Side-chain chemistry at a minibinder's interface with an SH3 domain

A binder of this site must cover exposed aromatic and aliphatic groups while satisfying the charges and amides scattered among them, mostly on loops. The target is an SH3 domain-containing protein from Longimicrobium sp., possibly one domain of it.

Target sequence: MKVIAPRPLRDDGTPAPLFIATDTVNIRSGPNPGDRKVAGSPLPTGTVVHALAEQDGWTRLIVPGTLRGITGVTGWVNSIFLRPAPQLVSTTHAAQLTH

Starting minibinder, 89 residues: NEEGEGGEEGEEISIKENEKVNDLKAEFYFLKVKVKKAKSSKEMRKERKKARKLKKKVEKLFKKLKLRRSKRKAIKLYMMIKNLLKLIQ

The binder lays its first helix across the site, and its third helix adds a salt bridge. All structures and binding effects here are computed rather than measured, and they may be mistaken. Each trial edits the working design, the best so far, and is compared with it.

1. E19D is predicted to be a large regression from the starting design. Binder Glu19, in the first helix, hydrogen-bonds to target Asn26, rests against it and Pro42, and forms a salt bridge with target Lys37. Aspartate keeps only Pro42, while binder Asn22 and Ala26 lose touch with target Val25 and Trp58, respectively. The charge is unchanged, so the shorter side chain probably fits less well.

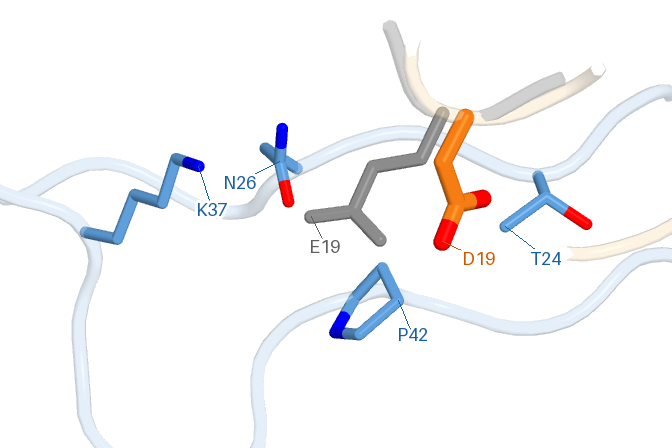
E19D near target Asn26, Lys37 and Pro42, with the old side chain gray, the new one orange and target residues blue. Here and below, any dashes link polar atoms that lie close in one sampled model; the discussion ignores those that don't recur across predictions.

2. According to the prediction, the D23Q, F30Q variant binds far worse, and it has no reliable placement. Binder Asp23 had paired with target Asn26 and Arg28, and binder Phe30 had covered target Pro33 and Trp58. Losing either the charge or the ring could be responsible.

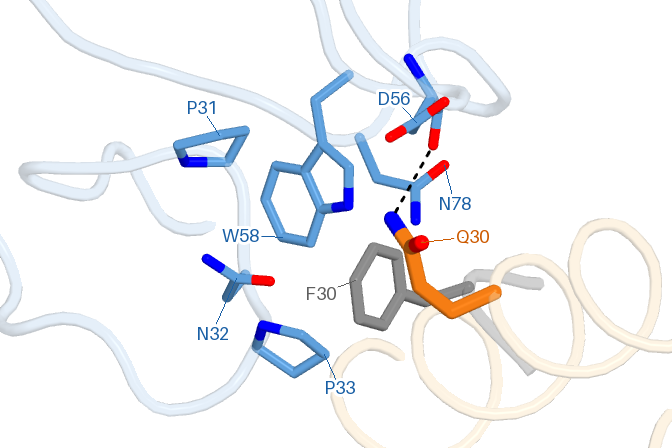
F30Q near target Pro33 and Trp58.

3. N22D is expected to be a much weaker binder, and its position on the target is uncertain. Binder Asn22 hydrogen-bonds to target Asp23 and the Thr24 backbone, beside Val25 and Phe81. Aspartate has nearly the same shape but cannot donate a hydrogen bond, and it plausibly repels the target's Asp23.

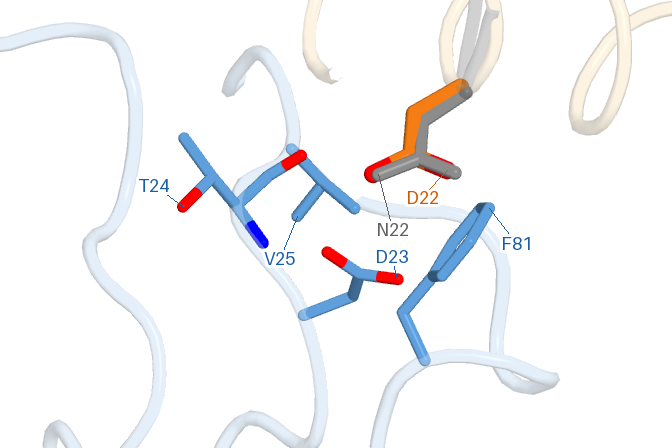
N22D laid onto the earlier pose, near target Asp23, Thr24, Val25 and Phe81.

4. With I15L and I75T, predicted binding improves. Binder residue 15 only grazes target Thr24 in either form, and residue 75, in the third helix, makes no lasting contact. Binder Asn22 even loses its contact with target Val25, so the contacts do not explain the gain. Both edits enter the working design.

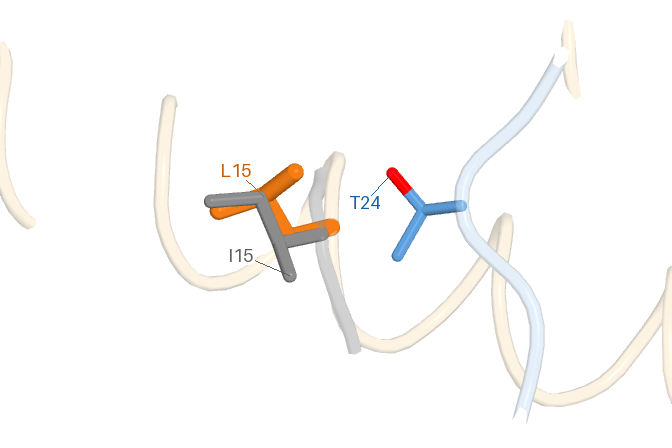
I15L beside target Thr24.

5. For E19D with A26V, the computed consequence is a large loss. Binder Asp19 now reaches target Asn26 and Arg28, but not Lys37 or Pro42. Binder Val26 touches target Asn78 and Phe81, giving up alanine's contact with Trp58 and its backbone hydrogen bond to Asn78. Binder Asn18 gains a bond to the target's Thr24 backbone, while binder Asn22 and Asp23 lose theirs to target Asp23 and Asn26. Valine may crowd the helix, although E19D was already costly alone.

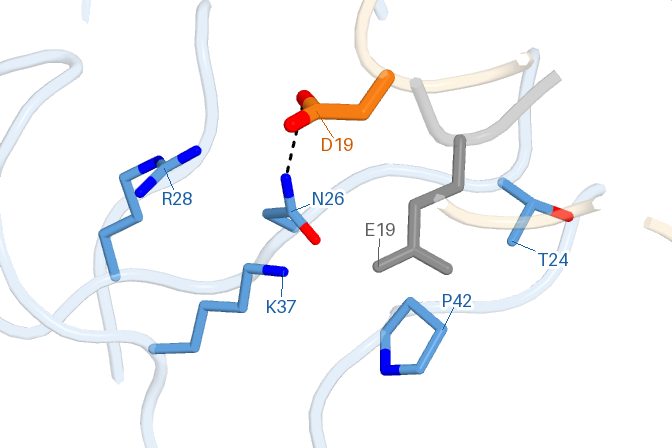
E19D near target Asn26, Arg28, Lys37 and Pro42.

6. If F30H is made, the model expects better binding. Binder His30 retains phenylalanine's contacts with target Pro33 and Trp58, adds Asn32, and hydrogen-bonds to Trp58. A compact polar ring appears to suit this partly polar patch, even though binder Asn22 and Ala26 rest less closely against target Asp23 and Asn78. The edit is carried forward.

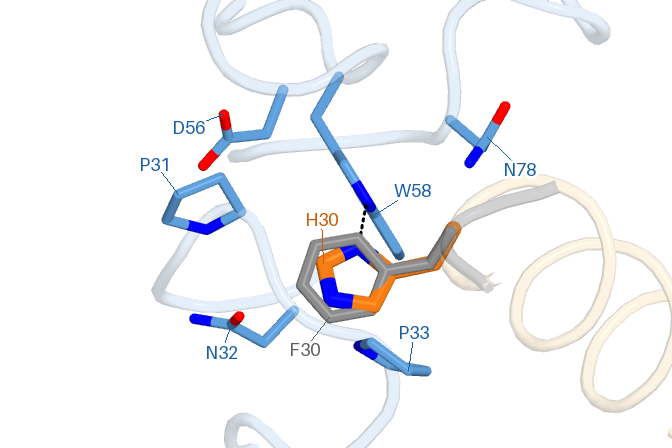
F30H near target Asn32, Pro33 and Trp58.

7. E19W, A26P and K73A together give a large predicted regression. The binder adopts a different pose, in which none of these positions holds the target, and the salt bridge from binder Lys73 to target Asp23 is gone. Proline tends to disrupt a helix and tryptophan is bulky, but their effects cannot be separated.

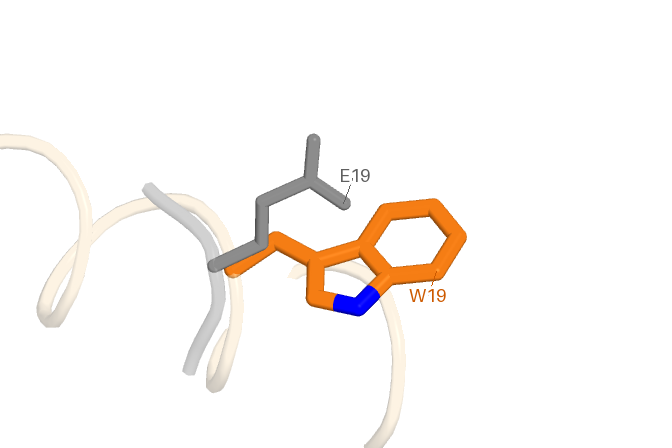
E19W with the old binder laid onto the new pose, and no target residue near enough to draw.

8. The K25L, K60R variant is predicted to bind about as well as the working design. Binder Lys25 lies against target Ile80 and Phe81, whereas leucine touches only Phe81. Residue 60, in the second helix, stays off the target. Lysine 25 of the binder may therefore serve mainly through its hydrocarbon stem. Neither edit is kept.

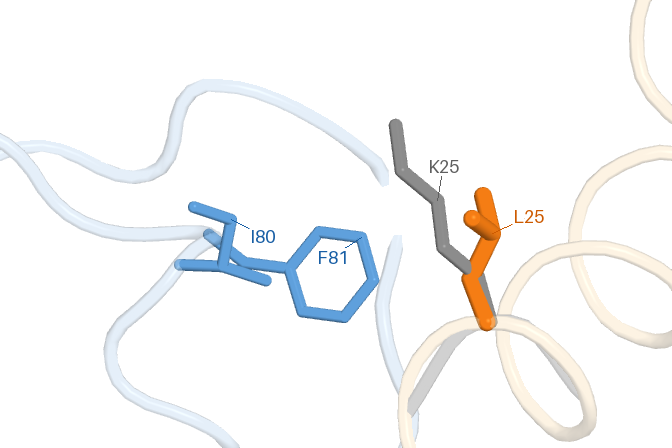
K25L near target Ile80 and Phe81.

9. N18R with D23T is modelled as a much weaker binder. Binder Arg18 replaces a hydrogen bond to target Asp23 with a salt bridge. Binder Thr23 still bonds to target Asn26 but cannot pair charges with Arg28. Binder Glu19 also leaves target Asn26 and Pro42, while binder Ala26 regains close contact with Asn78. The new ion pair evidently does not offset the losses.

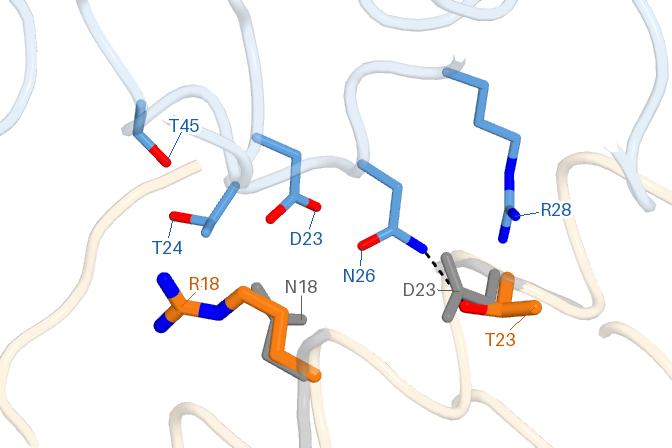
N18R and D23T near target Asp23, Asn26 and Arg28.

10. With H30F, K37S and K73R, computed binding weakens sharply, and no dependable complex emerges. The edits remove binder His30's hydrogen bond to target Trp58 and binder Lys37's salt bridge to target Asp56, and alter the partner of target Asp23. Earlier designs docked with Phe30, so that reversal is unlikely to be the whole cause.

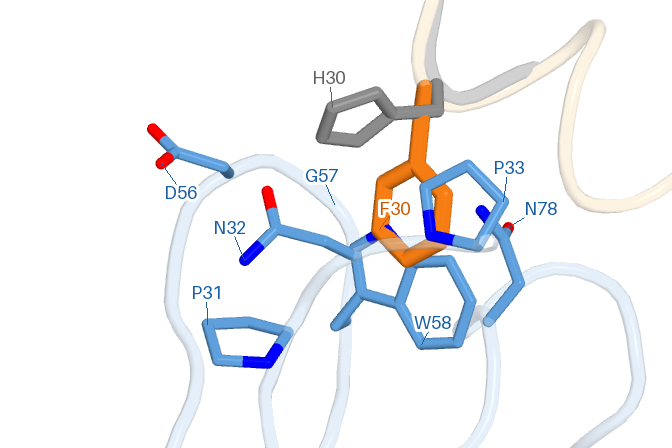
H30F laid onto the earlier pose, near target Asn32, Pro33 and Trp58.

11. The predicted consequence of H30Y is a large loss. Binder Tyr30 still covers target Pro33 and Trp58, but hydrogen-bonds to Asn32 instead of Trp58; binder Ala26 again rests against target Asn78. Since phenylalanine also trails histidine, ring size and the placement of the polar atom probably matter more than aromaticity alone.

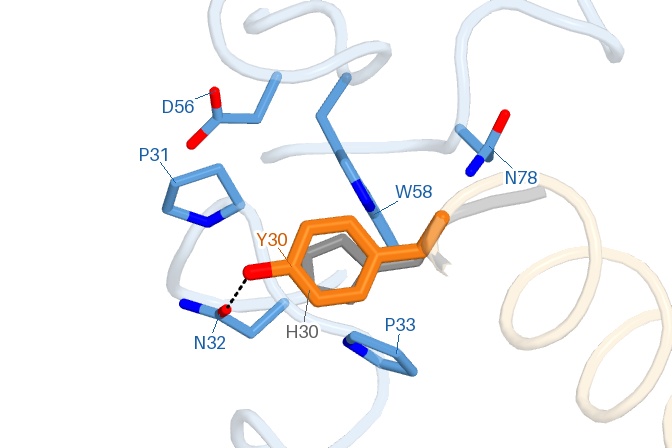
H30Y near target Asn32, Pro33 and Trp58.

12. If N22Y, Y29W and K37G are made, binding is predicted to be far poorer, with no trustworthy pose. Tyrosine displaces binder Asn22's hydrogen-bonding amide, tryptophan enlarges the group over target Ile80, and glycine removes the salt bridge to target Asp56 and may loosen the helix. Any of these could contribute.

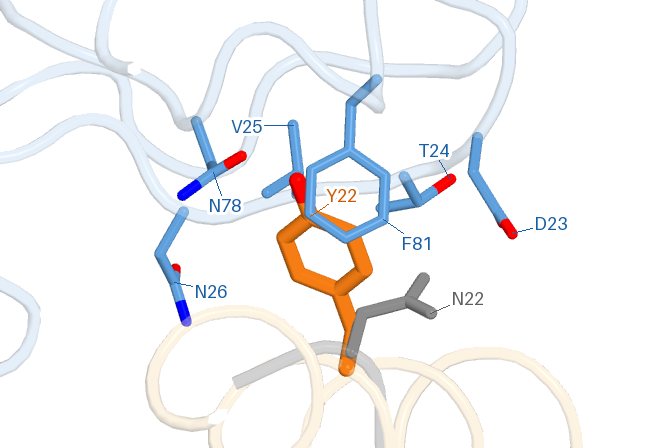
N22Y laid onto the earlier pose, near target Asp23, Thr24, Val25 and Phe81.

13. K25E with E27K is a large computed regression, leaving the binder's placement unresolved. Binder Lys25 had lain against target Ile80 and Phe81, and binder Glu27 against target Pro33. Neither formed a salt bridge with the target, so the contacts offer no clear reason why swapping their charges costs so much.

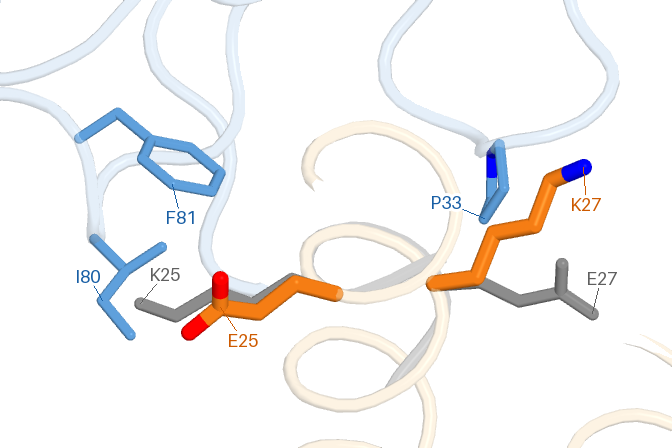
K25E and E27K near target Pro33, Ile80 and Phe81.

14. According to the prediction, the N22H, E27L, H30Y variant binds far worse and lacks a credible pose. It alters the binder's hydrogen bonding to target Asp23, Thr24 and Trp58, and its contact with Pro33. H30Y was damaging alone, so little can be concluded about the other edits.

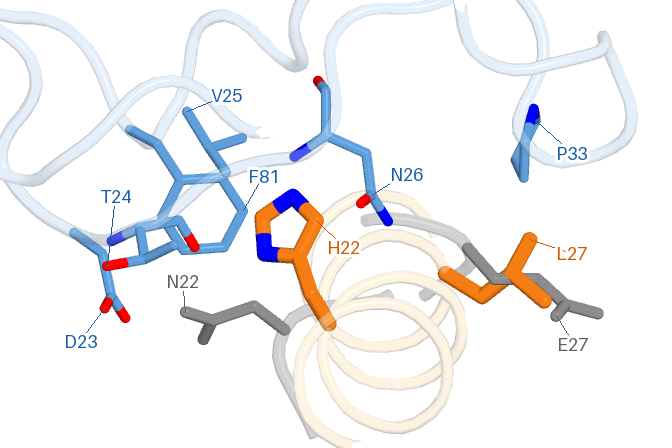
N22H and E27L near target Asp23, Thr24, Pro33 and Phe81.

15. E19A with K37L is expected to be a much weaker binder, and it cannot be placed with confidence. Alanine is probably too small to replace binder Glu19 against target Asn26 and Pro42, and leucine offers target Asp56 no polar partner. The cost cannot be apportioned between them.

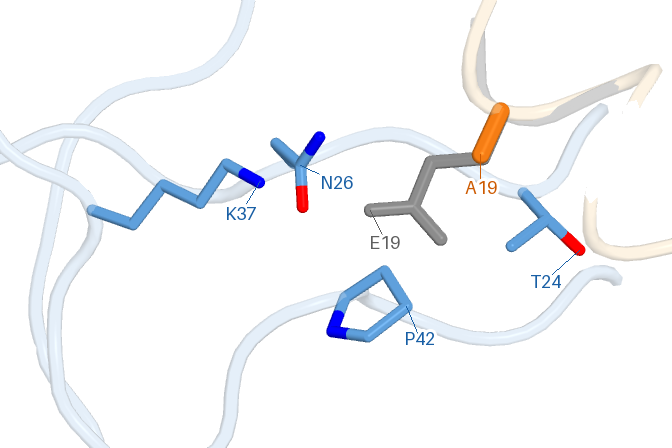
E19A laid onto the earlier pose, near target Asn26, Lys37 and Pro42.

16. With Y78K, predicted binding holds roughly steady. Binder residue 78, in the third helix, has no persistent contact as tyrosine or lysine, which is consistent with this tolerance. The edit is not retained.

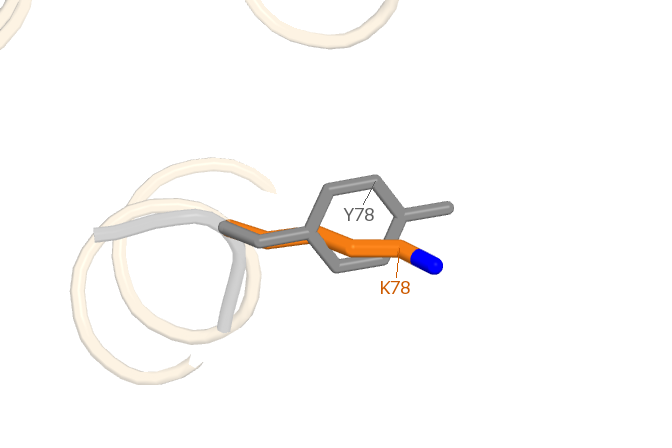
Y78K, with no target residue near enough to draw.

17. For E19I, A51L and F62Y together, the computed consequence is a gain. Binder Ile19 gives up glutamate's links to target Asn26 and Lys37 and settles against Thr24 and Pro42, while binder Asn22 recovers target Val25. Nonpolar contact can apparently replace the polar links. Binder residues 51 and 62, in the second helix, stay off the target but may act through the fold, so isoleucine cannot take sole credit. All three edits are carried forward.

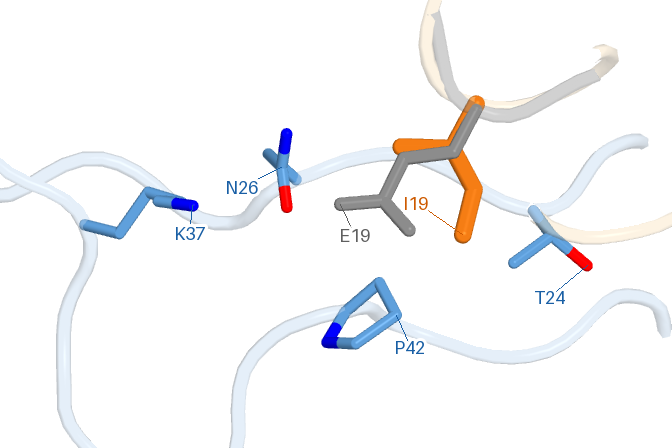
E19I near target Thr24, Asn26, Lys37 and Pro42.

18. If Y29M and K37Q are made, predicted binding is comparable. Binder Met29 covers target Ile80 as tyrosine did, although binder Lys25 loses that contact. Binder Gln37 hydrogen-bonds to target Asp56, and binder Lys34 takes over the salt bridge, perhaps compensating. The working design is unchanged.

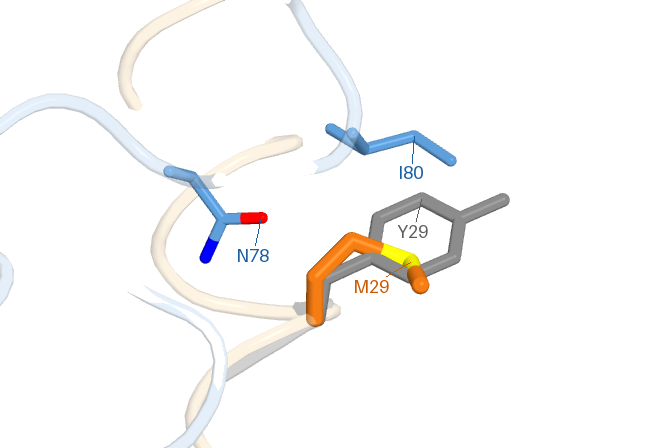
Y29M near target Asn78 and Ile80.

19. G7T with K34M brings essentially no predicted change. Binder residue 7, in a loop, stays away from the target. Binder Met34 gains a contact with target Asp56 that lysine lacked, while the salt bridge from binder Lys73 to target Asp23 lapses. These effects may cancel, and neither edit is kept.

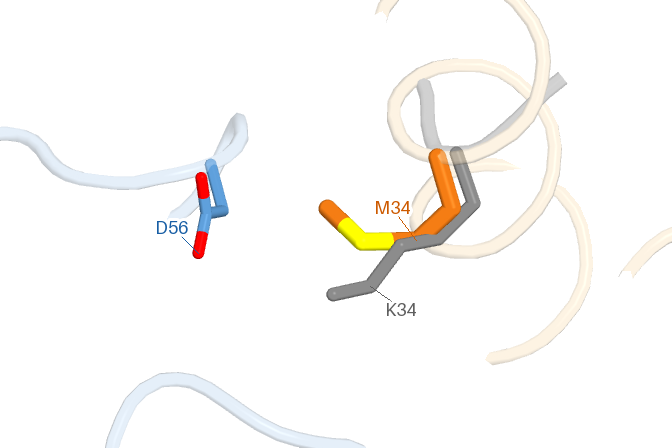
K34M beside target Asp56.

The best design overall comes from trial 17 and carries I15L, E19I, F30H, A51L, F62Y and I75T. Its interface is modelled with confidence, and it is predicted to bind far better than the starting design.

Final sequence: NEEGEGGEEGEEISLKENIKVNDLKAEFYHLKVKVKKAKSSKEMRKERKKLRKLKKKVEKLYKKLKLRRSKRKATKLYMMIKNLLKLIQ

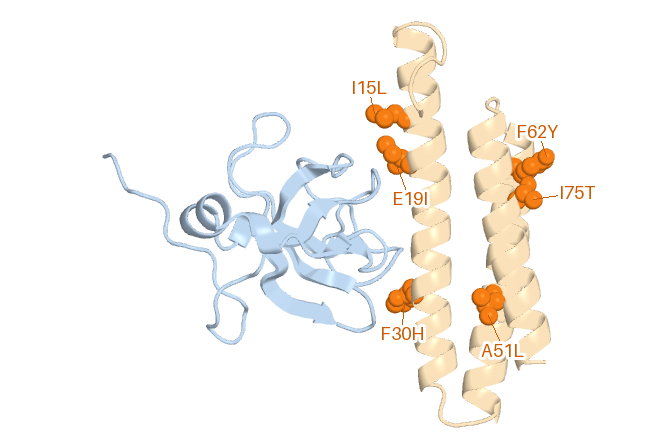
The final complex, with the target pale blue, the binder pale orange and side chains that differ from the start as orange spheres.

Against this target, the predictions favor a helix that combines closely fitted polar groups with nonpolar cover. The clearest preferences are binder Asn22, a neutral amide facing target Asp23 and the Thr24 backbone, and binder His30, a small polar ring against target Asn32, Pro33 and Trp58. Evidence from combined edits also favors binder Asp23 opposite target Asn26 and Arg28, a small Ala26 beside target Trp58 and Asn78, and Ile19 against target Thr24 and Pro42.

The edges appear more tolerant. Binder positions 25 and 29 accept different side chains that offer hydrocarbon surface to target Ile80 or Phe81. Target Asp56 has a lysine partner, from binder position 37 or 34, in the designs that fare well, and binder Asn18 and Lys73 supplement the contacts to target Asp23.

The predictions argue against aspartate at binder positions 19 and 22, tyrosine at 30, and swapping the charges at 25 and 27. More tentatively, they also disfavor bulk at 22, valine or proline at 26, and removal of the charge at binder position 23.